User: What is the target, and where does the binder sit?

Model: The target is an acetyltransferase from Synechococcales, possibly just one domain of it. A nanobody sits against its helices, on a surface that mixes charged and hydrophobic side chains.

User: These are the sequences, each numbered sequentially, without antibody numbering.

Target: MAEPTLQELQDSIEELEAYRNRLRDDVIAMGKKLKLPQKRIDATVAEHAELQRLEEVLEQLLKQRDTMANA

Starting nanobody: QVQLQESGGGLVQAGDSLRLSCTTSGSINSGYSMGWFRQAPGEEREFGASISWTGYTLYADSVKGRFTISRDNAKNTVYLQMNSLKAEDTAVYYCAASNRLDMTSSSRVDYWGQGTQVTVSS

Folding the sequences together gives this model.
């Protein structure tokens, strides 16, 4: 597999951010529908396993992009 | 409606430290990054630093090692500790919030503060 270009990497970051934001918004919307206090909604988002995994991947992609930009 | 209010700007000497604060007047949902951009006269706003909702930080190369961003979620406040200030750090500093972890471009910023002037004399 060829390494991505800087632009392809940036496109992947943006796509993954969009997916993460949709998932986060769904979690928030469910909490509001259930009338949970805002502190509990915030905790649910922060502790959400799939959101944590998406952020870890995003962090790795950002580090890769920074490495490519410096090369 | 989210509003961002900066404070802590002022006039300092080269080599001094200064801490900027940014407090939201509204609730920022979990999952927003917070950060600082700066704009010198005649220049475009440039990214300075950001911190994600989970604490992942990004810094512009020009400030790495000298600036530290942190956030206090209980106070809805983000801080920028600026050490070893140089004349080239003189700018209006804008607090920013973004729905993206990568908020290193101004086009990705969702909310801007009013700006606070930092002037570093030599």
């Amino acid at each position: 597999m060829a390494e991505p270009t800087l632009q392809e990497l940036q496109d992947s970051i943006e796509e993954l951010e969009a997916y993460r934001n949709r998932l986060r918004d769904d979690v928030i919307a469910m909490g509001k529908k259930l009338k949970l206090p805002q502190k509990r909604i915030d905790a649910t988002v922060a502790e959400h396993a799939e959101l944590q995994r998406l952020e870890e991947v995003l962090e790795q992609l950002l580090k890769q992009r920074d490495t490519m930009a410096n090369a | 409606q989210v509003q961002l209010q900066e404070s802590g700007g002022g006039l300092v000497q080269a080599g001094d430290s200064l801490r900027l604060s940014c407090t939201t007047s509204g609730s920022i949902n979990s999952g927003y990054s917070m950060g600082w951009f700066r704009q010198a006269p005649g220049e475009e706003r440039e990214f300075g630093a950001s911190i994600s909702w989970t604490g992942y930080t990004l810094y512009a190369d020009s400030v790495k090692g000298r600036f530290t961003i942190s956030r206090d979620n209980a106070k809805n406040t983000v801080y920028l500790q600026m050490n070893s200030l140089k004349a080239e750090d003189t700018a209006v500093y804008y607090c920013a919030a973004s729905n993206r972890l990568d908020m290193t471009s101004s086009s990705r910023v969702d909310y801007w503060g009013q700006g606070t002037q930092v002037t570093v004399s030599s």

How does the nanobody engage, and how sure are the answers?

Model: CDR1 lies by target R24, I28, D42 and V45, CDR2 by target E59 and L62, and CDR3 reaches from target E17 and R20 to R65. All structures and binding outcomes here are computed estimates, and none has been measured. Each variant is built on and compared with the incumbent, the best design so far.

User: What does T to S at position 54 in CDR2 do?

Model: Predicted affinity rises, and this variant becomes the incumbent. T54 only grazes target E55 and E59, whereas S54 hydrogen-bonds to E55. Losing the methyl group may let the hydroxyl turn toward the carboxylate.

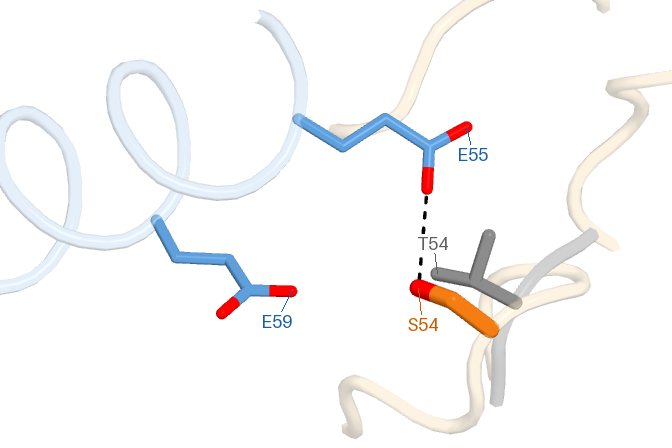
T to S at position 54 beside target E55 and E59, with the old side chain gray, the new one orange and target residues blue. The close-ups each come from a single predicted structure, whose polar contacts are dashed; the discussion ignores those that don't recur across predictions.

User: How about G to I at position 31, Y to F at position 32 and W to R at position 53?

Model: The modelled interface deteriorates, so the incumbent stays. In CDR1, I31 loses glycine's backbone hydrogen bond to target R20, and the ring at 32 shifts from target R24 to R20 and E55. In CDR2, R53 trades tryptophan's contacts with target A46 and E55 for a salt bridge to E55, but brings positive charge near R20. Any of these changes could contribute.

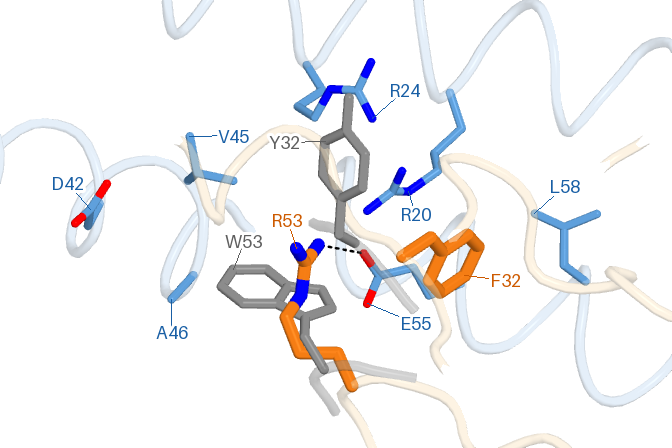
W to R at position 53 and Y to F at position 32, near target R20, R24, A46 and E55.

User: And Y to F at position 56?

Model: This is predicted to be beneficial and is carried forward. Both rings rest against target E59, L62 and K63, so the local contacts do not explain the gain. Elsewhere, binder L58 meets target L62 and binder K64 pairs with target D66, while some CDR1 contact with target R24 is lost.

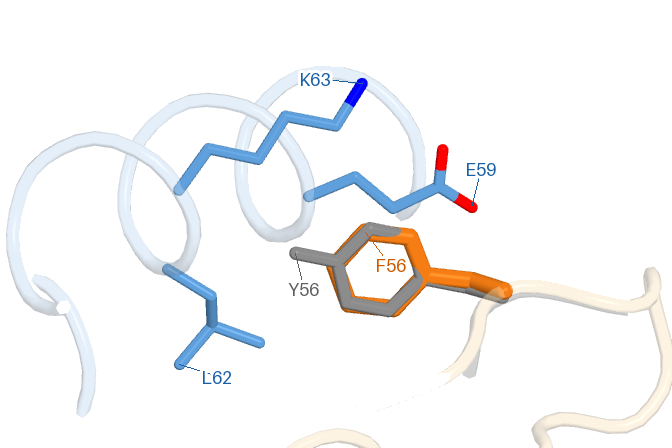
Y to F at position 56, with target E59, L62 and K63.

User: What happens with D to G at position 102 in CDR3?

Model: Predicted affinity falls sharply, and the variant is dropped. D102 forms a salt bridge with target R65, touches L62 and hydrogen-bonds through its backbone to E17. With glycine, the nanobody cannot be placed reliably. Losing the charge and loosening the loop are both plausible causes.

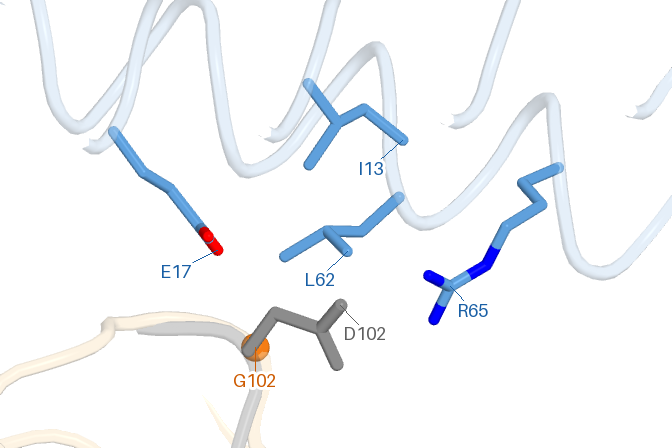
D to G at position 102, with target E17, L62 and R65.

User: What about W to L at position 53, L to Y at position 58 and L to Y at position 101?

Model: The modelled interface improves, giving a new incumbent. W53 has no stable contact at this stage, while L53 nestles against target R20, R24 and V45. Binder Y58 keeps leucine's contact with target L62, adds K63 and hydrogen-bonds to D66. Y101 retains the backbone bond to target E17 and spreads from target L58 across E17, E55, E59 and L62. These side chains seem to fit the helical surface more fully, though the credit cannot be divided.

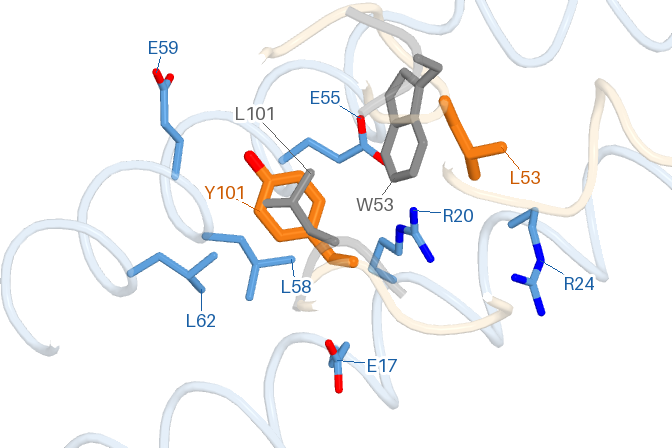
L to Y at position 101 and W to L at position 53, with target E17, R20, R24, E55, L58, E59 and L62.

User: Does S to R at position 105 change anything?

Model: It is predicted to be neutral, and the incumbent stands. Neither side chain at this CDR3 position makes lasting contact with the target, so the added charge apparently finds no partner.

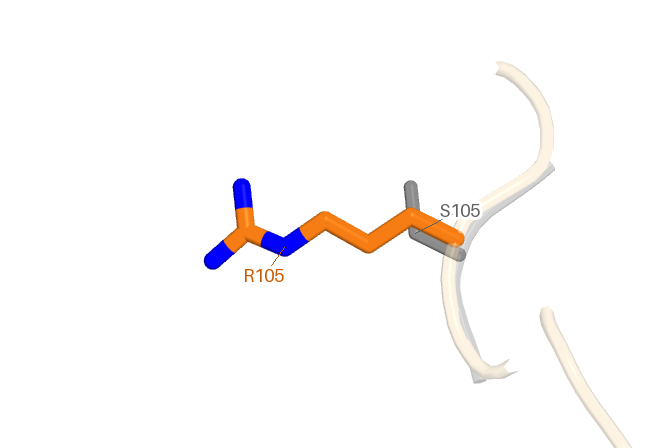
S to R at position 105, with no target residue near enough to draw.

User: What if that substitution comes with F to V at position 56 and R to K at position 100?

Model: Predicted affinity rises, and all three are kept. F56, which now lies against target Q52, E55 and E56, gives way to a valine against E55 and E59. K100 still touches target E17 but lacks arginine's salt bridge, and binder R108 pairs with E17 instead. R105 only brushes target Q10. Since it is neutral alone, the gain may come from the other substitutions or from the combination.

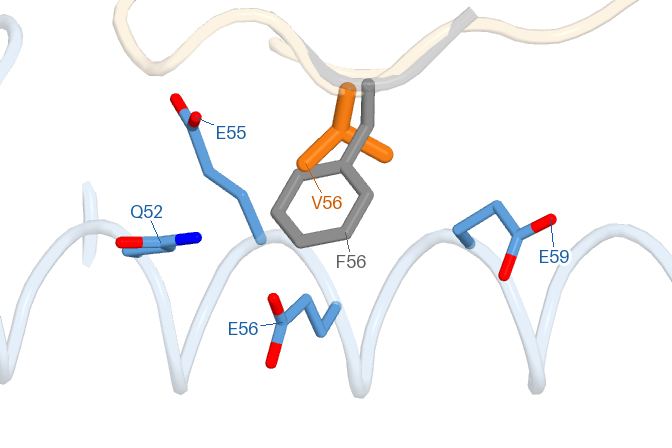
F to V at position 56, with target Q52, E55, E56 and E59.

User: How does D to Y at position 102 fare?

Model: It is predicted to be strongly deleterious and is discarded. Tyrosine cannot reproduce aspartate's salt bridge to target R65, and no dependable complex emerges. Since both tiny glycine and bulky tyrosine fare badly, the missing carboxylate is a likely common cause.

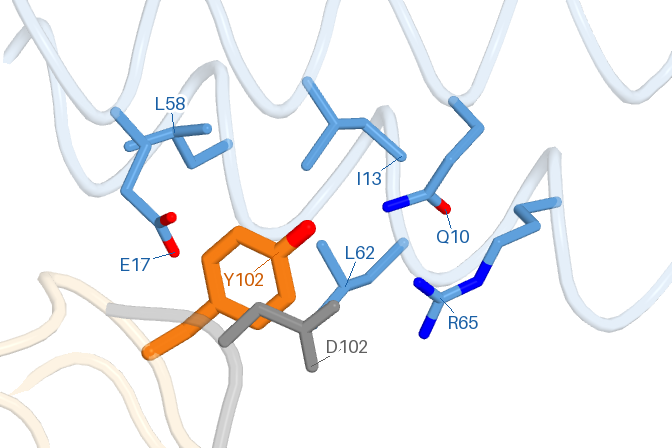
D to Y at position 102, overlaid on the earlier design's pose, with target E17, L62 and R65.

User: And S to N at position 52, V to D at position 56 and Y to V at position 101?

Model: The modelled interface deteriorates severely, leaving the incumbent in place. There, S52 hydrogen-bonds to target E55, V56 touches E55 and E59, and Y101 covers a broad patch. The variant's placement is uncertain. An aspartate may be repelled by those glutamates, and valine probably covers much less than tyrosine, but neither effect is isolated.

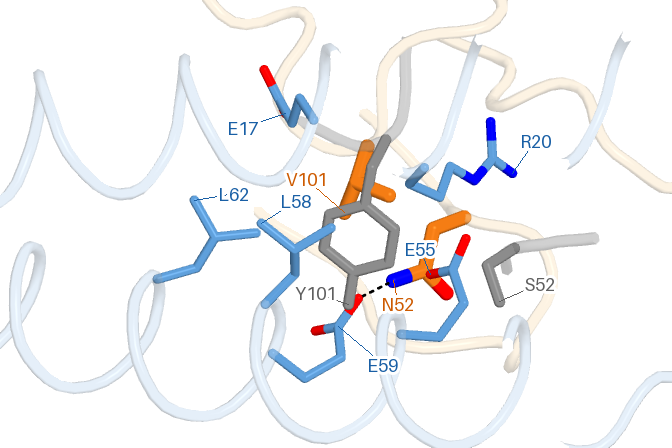
Y to V at position 101 and S to N at position 52, with target E17, E55, L58 and L62.

User: What about S to P at position 30, D to Y at position 102 and R to N at position 108?

Model: Predicted affinity falls steeply, so none is retained. The substitutions remove the hydroxyl of S30, which bonds to target D42, and the charges that pair D102 with target R65 and R108 with target E17. No trustworthy arrangement results. Y102 is already very damaging alone, so this says little about the other two.

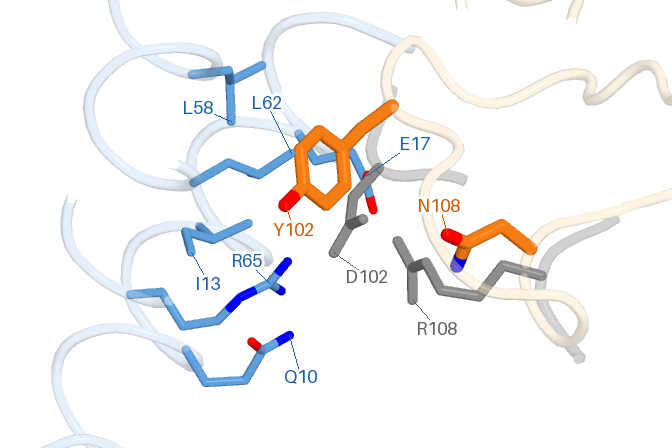
D to Y at position 102 and R to N at position 108, overlaid on the earlier design's pose, with target E17, L62 and R65.

User: What follows from K to Y at position 100, M to F at position 103 and R to D at position 108?

Model: The set is predicted to be highly deleterious and is left behind. In the incumbent, K100 and R108 both meet target E17, while M103 has no stable partner. The variant's position is unresolved. Removing positive charges near E17 and adding a negative one could be the reason.

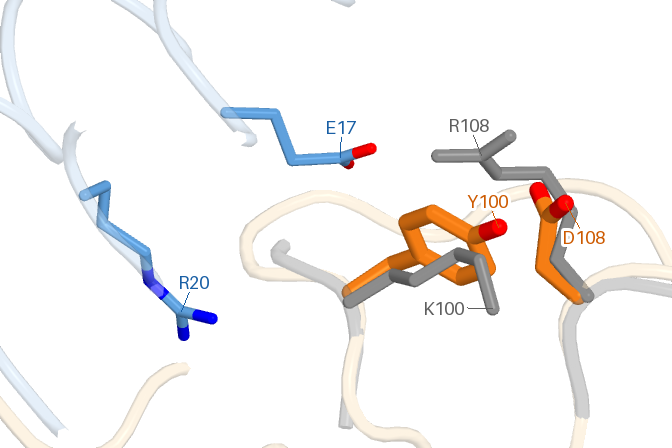
K to Y at position 100 and R to D at position 108, overlaid on the earlier design's pose, with target E17 and R20.

User: And N to W at position 99?

Model: Predicted affinity falls a long way, and N99 stays. Its backbone hydrogen-bonds to target R20 and R24, whereas the tryptophan variant has no well-defined docking. The large ring may stop CDR3 from approaching closely enough for those bonds.

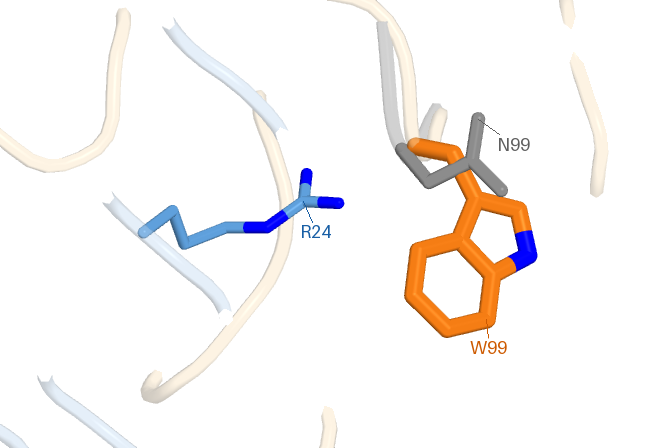
N to W at position 99, overlaid on the earlier design's pose, with target R24.

User: What does S to N at position 30 do?

Model: The modelled interface scores about the same, so serine remains. S30 touches target I28, D42 and V45 and hydrogen-bonds to D42, while N30 only rests against D42. New contacts from binder L53 to target E55 and binder N99 to target R24 may compensate.

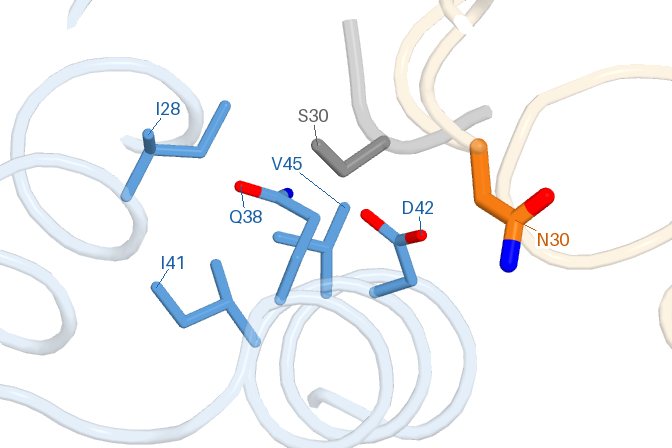
S to N at position 30, with target I28, D42 and V45.

User: How about L to R at position 53?

Model: The modelled interface deteriorates greatly, and leucine is kept. L53 lies against target V45, R20 and R24, probably using the arginines' hydrocarbon stems. R53 yields no credible complex. Repulsion from those arginines is a reasonable inference, consistent with the earlier variant that places R53 near R20.

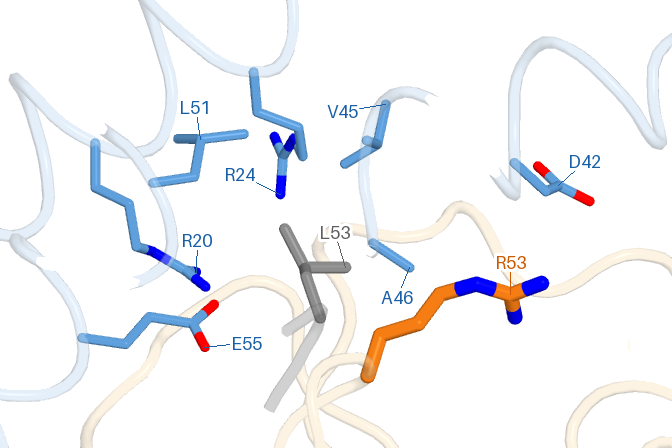
L to R at position 53, with target R20, R24 and V45.

User: And V to N at position 56, T to R at position 57 and D to E at position 102?

Model: Predicted affinity falls substantially, and the incumbent holds. N56 only skims the target glutamates that valine rests on, and position 57 stays at the fringe of target E59 with either residue. E102 preserves aspartate's contacts, including the bridge to target R65. Elsewhere, binder S33 loses its hydrogen bond to target R20, and Y101 loses touch with E59. A looser overall fit may be responsible, but no single substitution can be blamed.

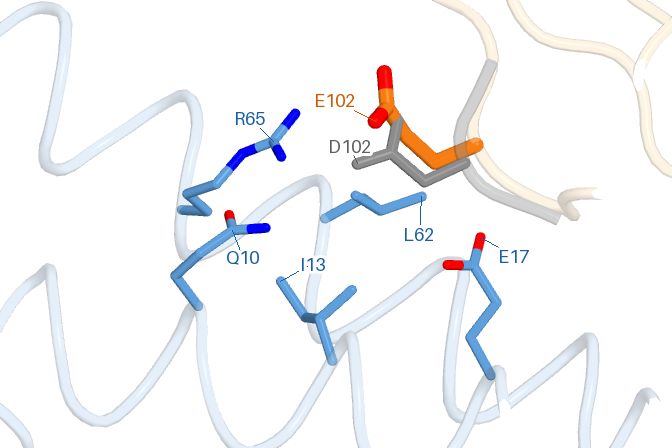
D to E at position 102, with target E17, L62 and R65.

User: What about S to K at position 52?

Model: It is predicted to be deleterious and is not adopted. Serine hydrogen-bonds to target E55, but lysine finds no lasting partner despite its complementary charge. Binder S33 and L53 also lose contact with target R20. Lysine may be too long for this spot.

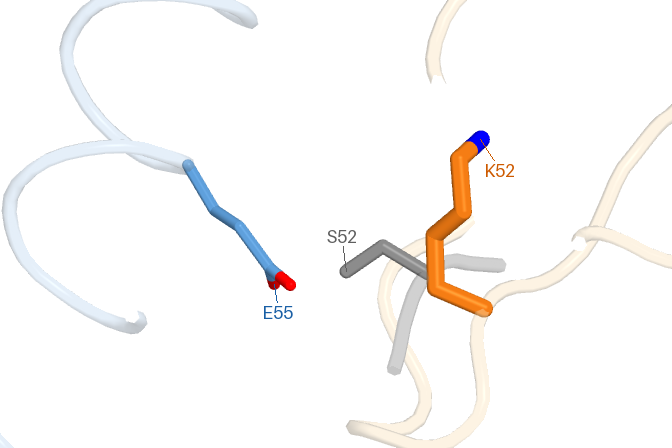
S to K at position 52, with target E55.

User: And S to A at position 33, Y to Q at position 58 and Y to L at position 101?

Model: The modelled interface deteriorates markedly, so the incumbent remains. A33 lacks the hydroxyl that bonds to target R20. Q58 only grazes target L62 and R65, giving up tyrosine's hydrogen bonds to D66 and the L62 backbone. L101 keeps the backbone bond to target E17, but its footprint shrinks to target E55 and L58. The losses probably add up.

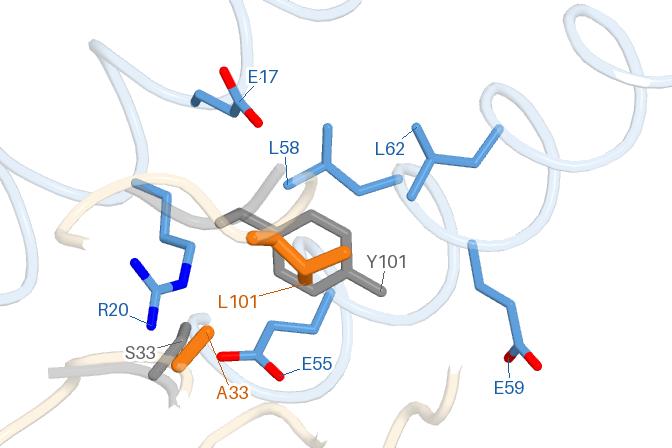
Y to L at position 101 and S to A at position 33, with target E17, R20, E55, L58 and L62.

User: Which design is best overall?

Model: It is the incumbent carrying L53, S54, V56, Y58, K100, Y101 and R105. Its modelled interface is confident, and its predicted affinity is far above that of the start.

Its sequence is: QVQLQESGGGLVQAGDSLRLSCTTSGSINSGYSMGWFRQAPGEEREFGASISLSGVTYYADSVKGRFTISRDNAKNTVYLQMNSLKAEDTAVYYCAASNKYDMTRSSRVDYWGQGTQVTVSS

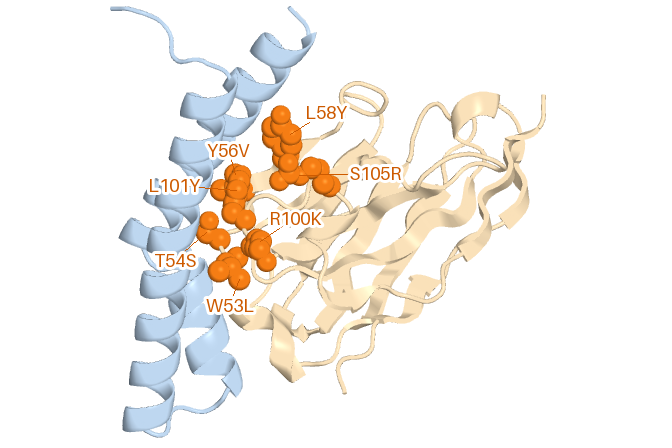
The final complex, with the target pale blue, the binder pale orange and side chains that differ from the start as orange spheres.

User: What does this target want from a binder?

Model: In CDR3, the predictions favor aspartate at 102 facing target R65, and asparagine at 99, whose backbone meets target R20 and R24. In CDR2, they favor serines at 52 and 54 for bonding to target E55, and leucine at 53 against target V45 and the neighboring arginines.

Combined variants give less direct support for tyrosine at 101 across the helices, tyrosine at 58 by target L62 and D66, a nonpolar residue at 56, serine at 33 by target R20, and positive charge at 100 and 108 near target E17. Positions 30 and 105 tolerate the substitutions tried alone.

The predictions argue against removing the acid at 102, a bulky ring at 99, arginine at 53 and lysine at 52. Even beside an acidic target residue, a positive charge seems useful only where its side chain fits and stays clear of the target's arginines.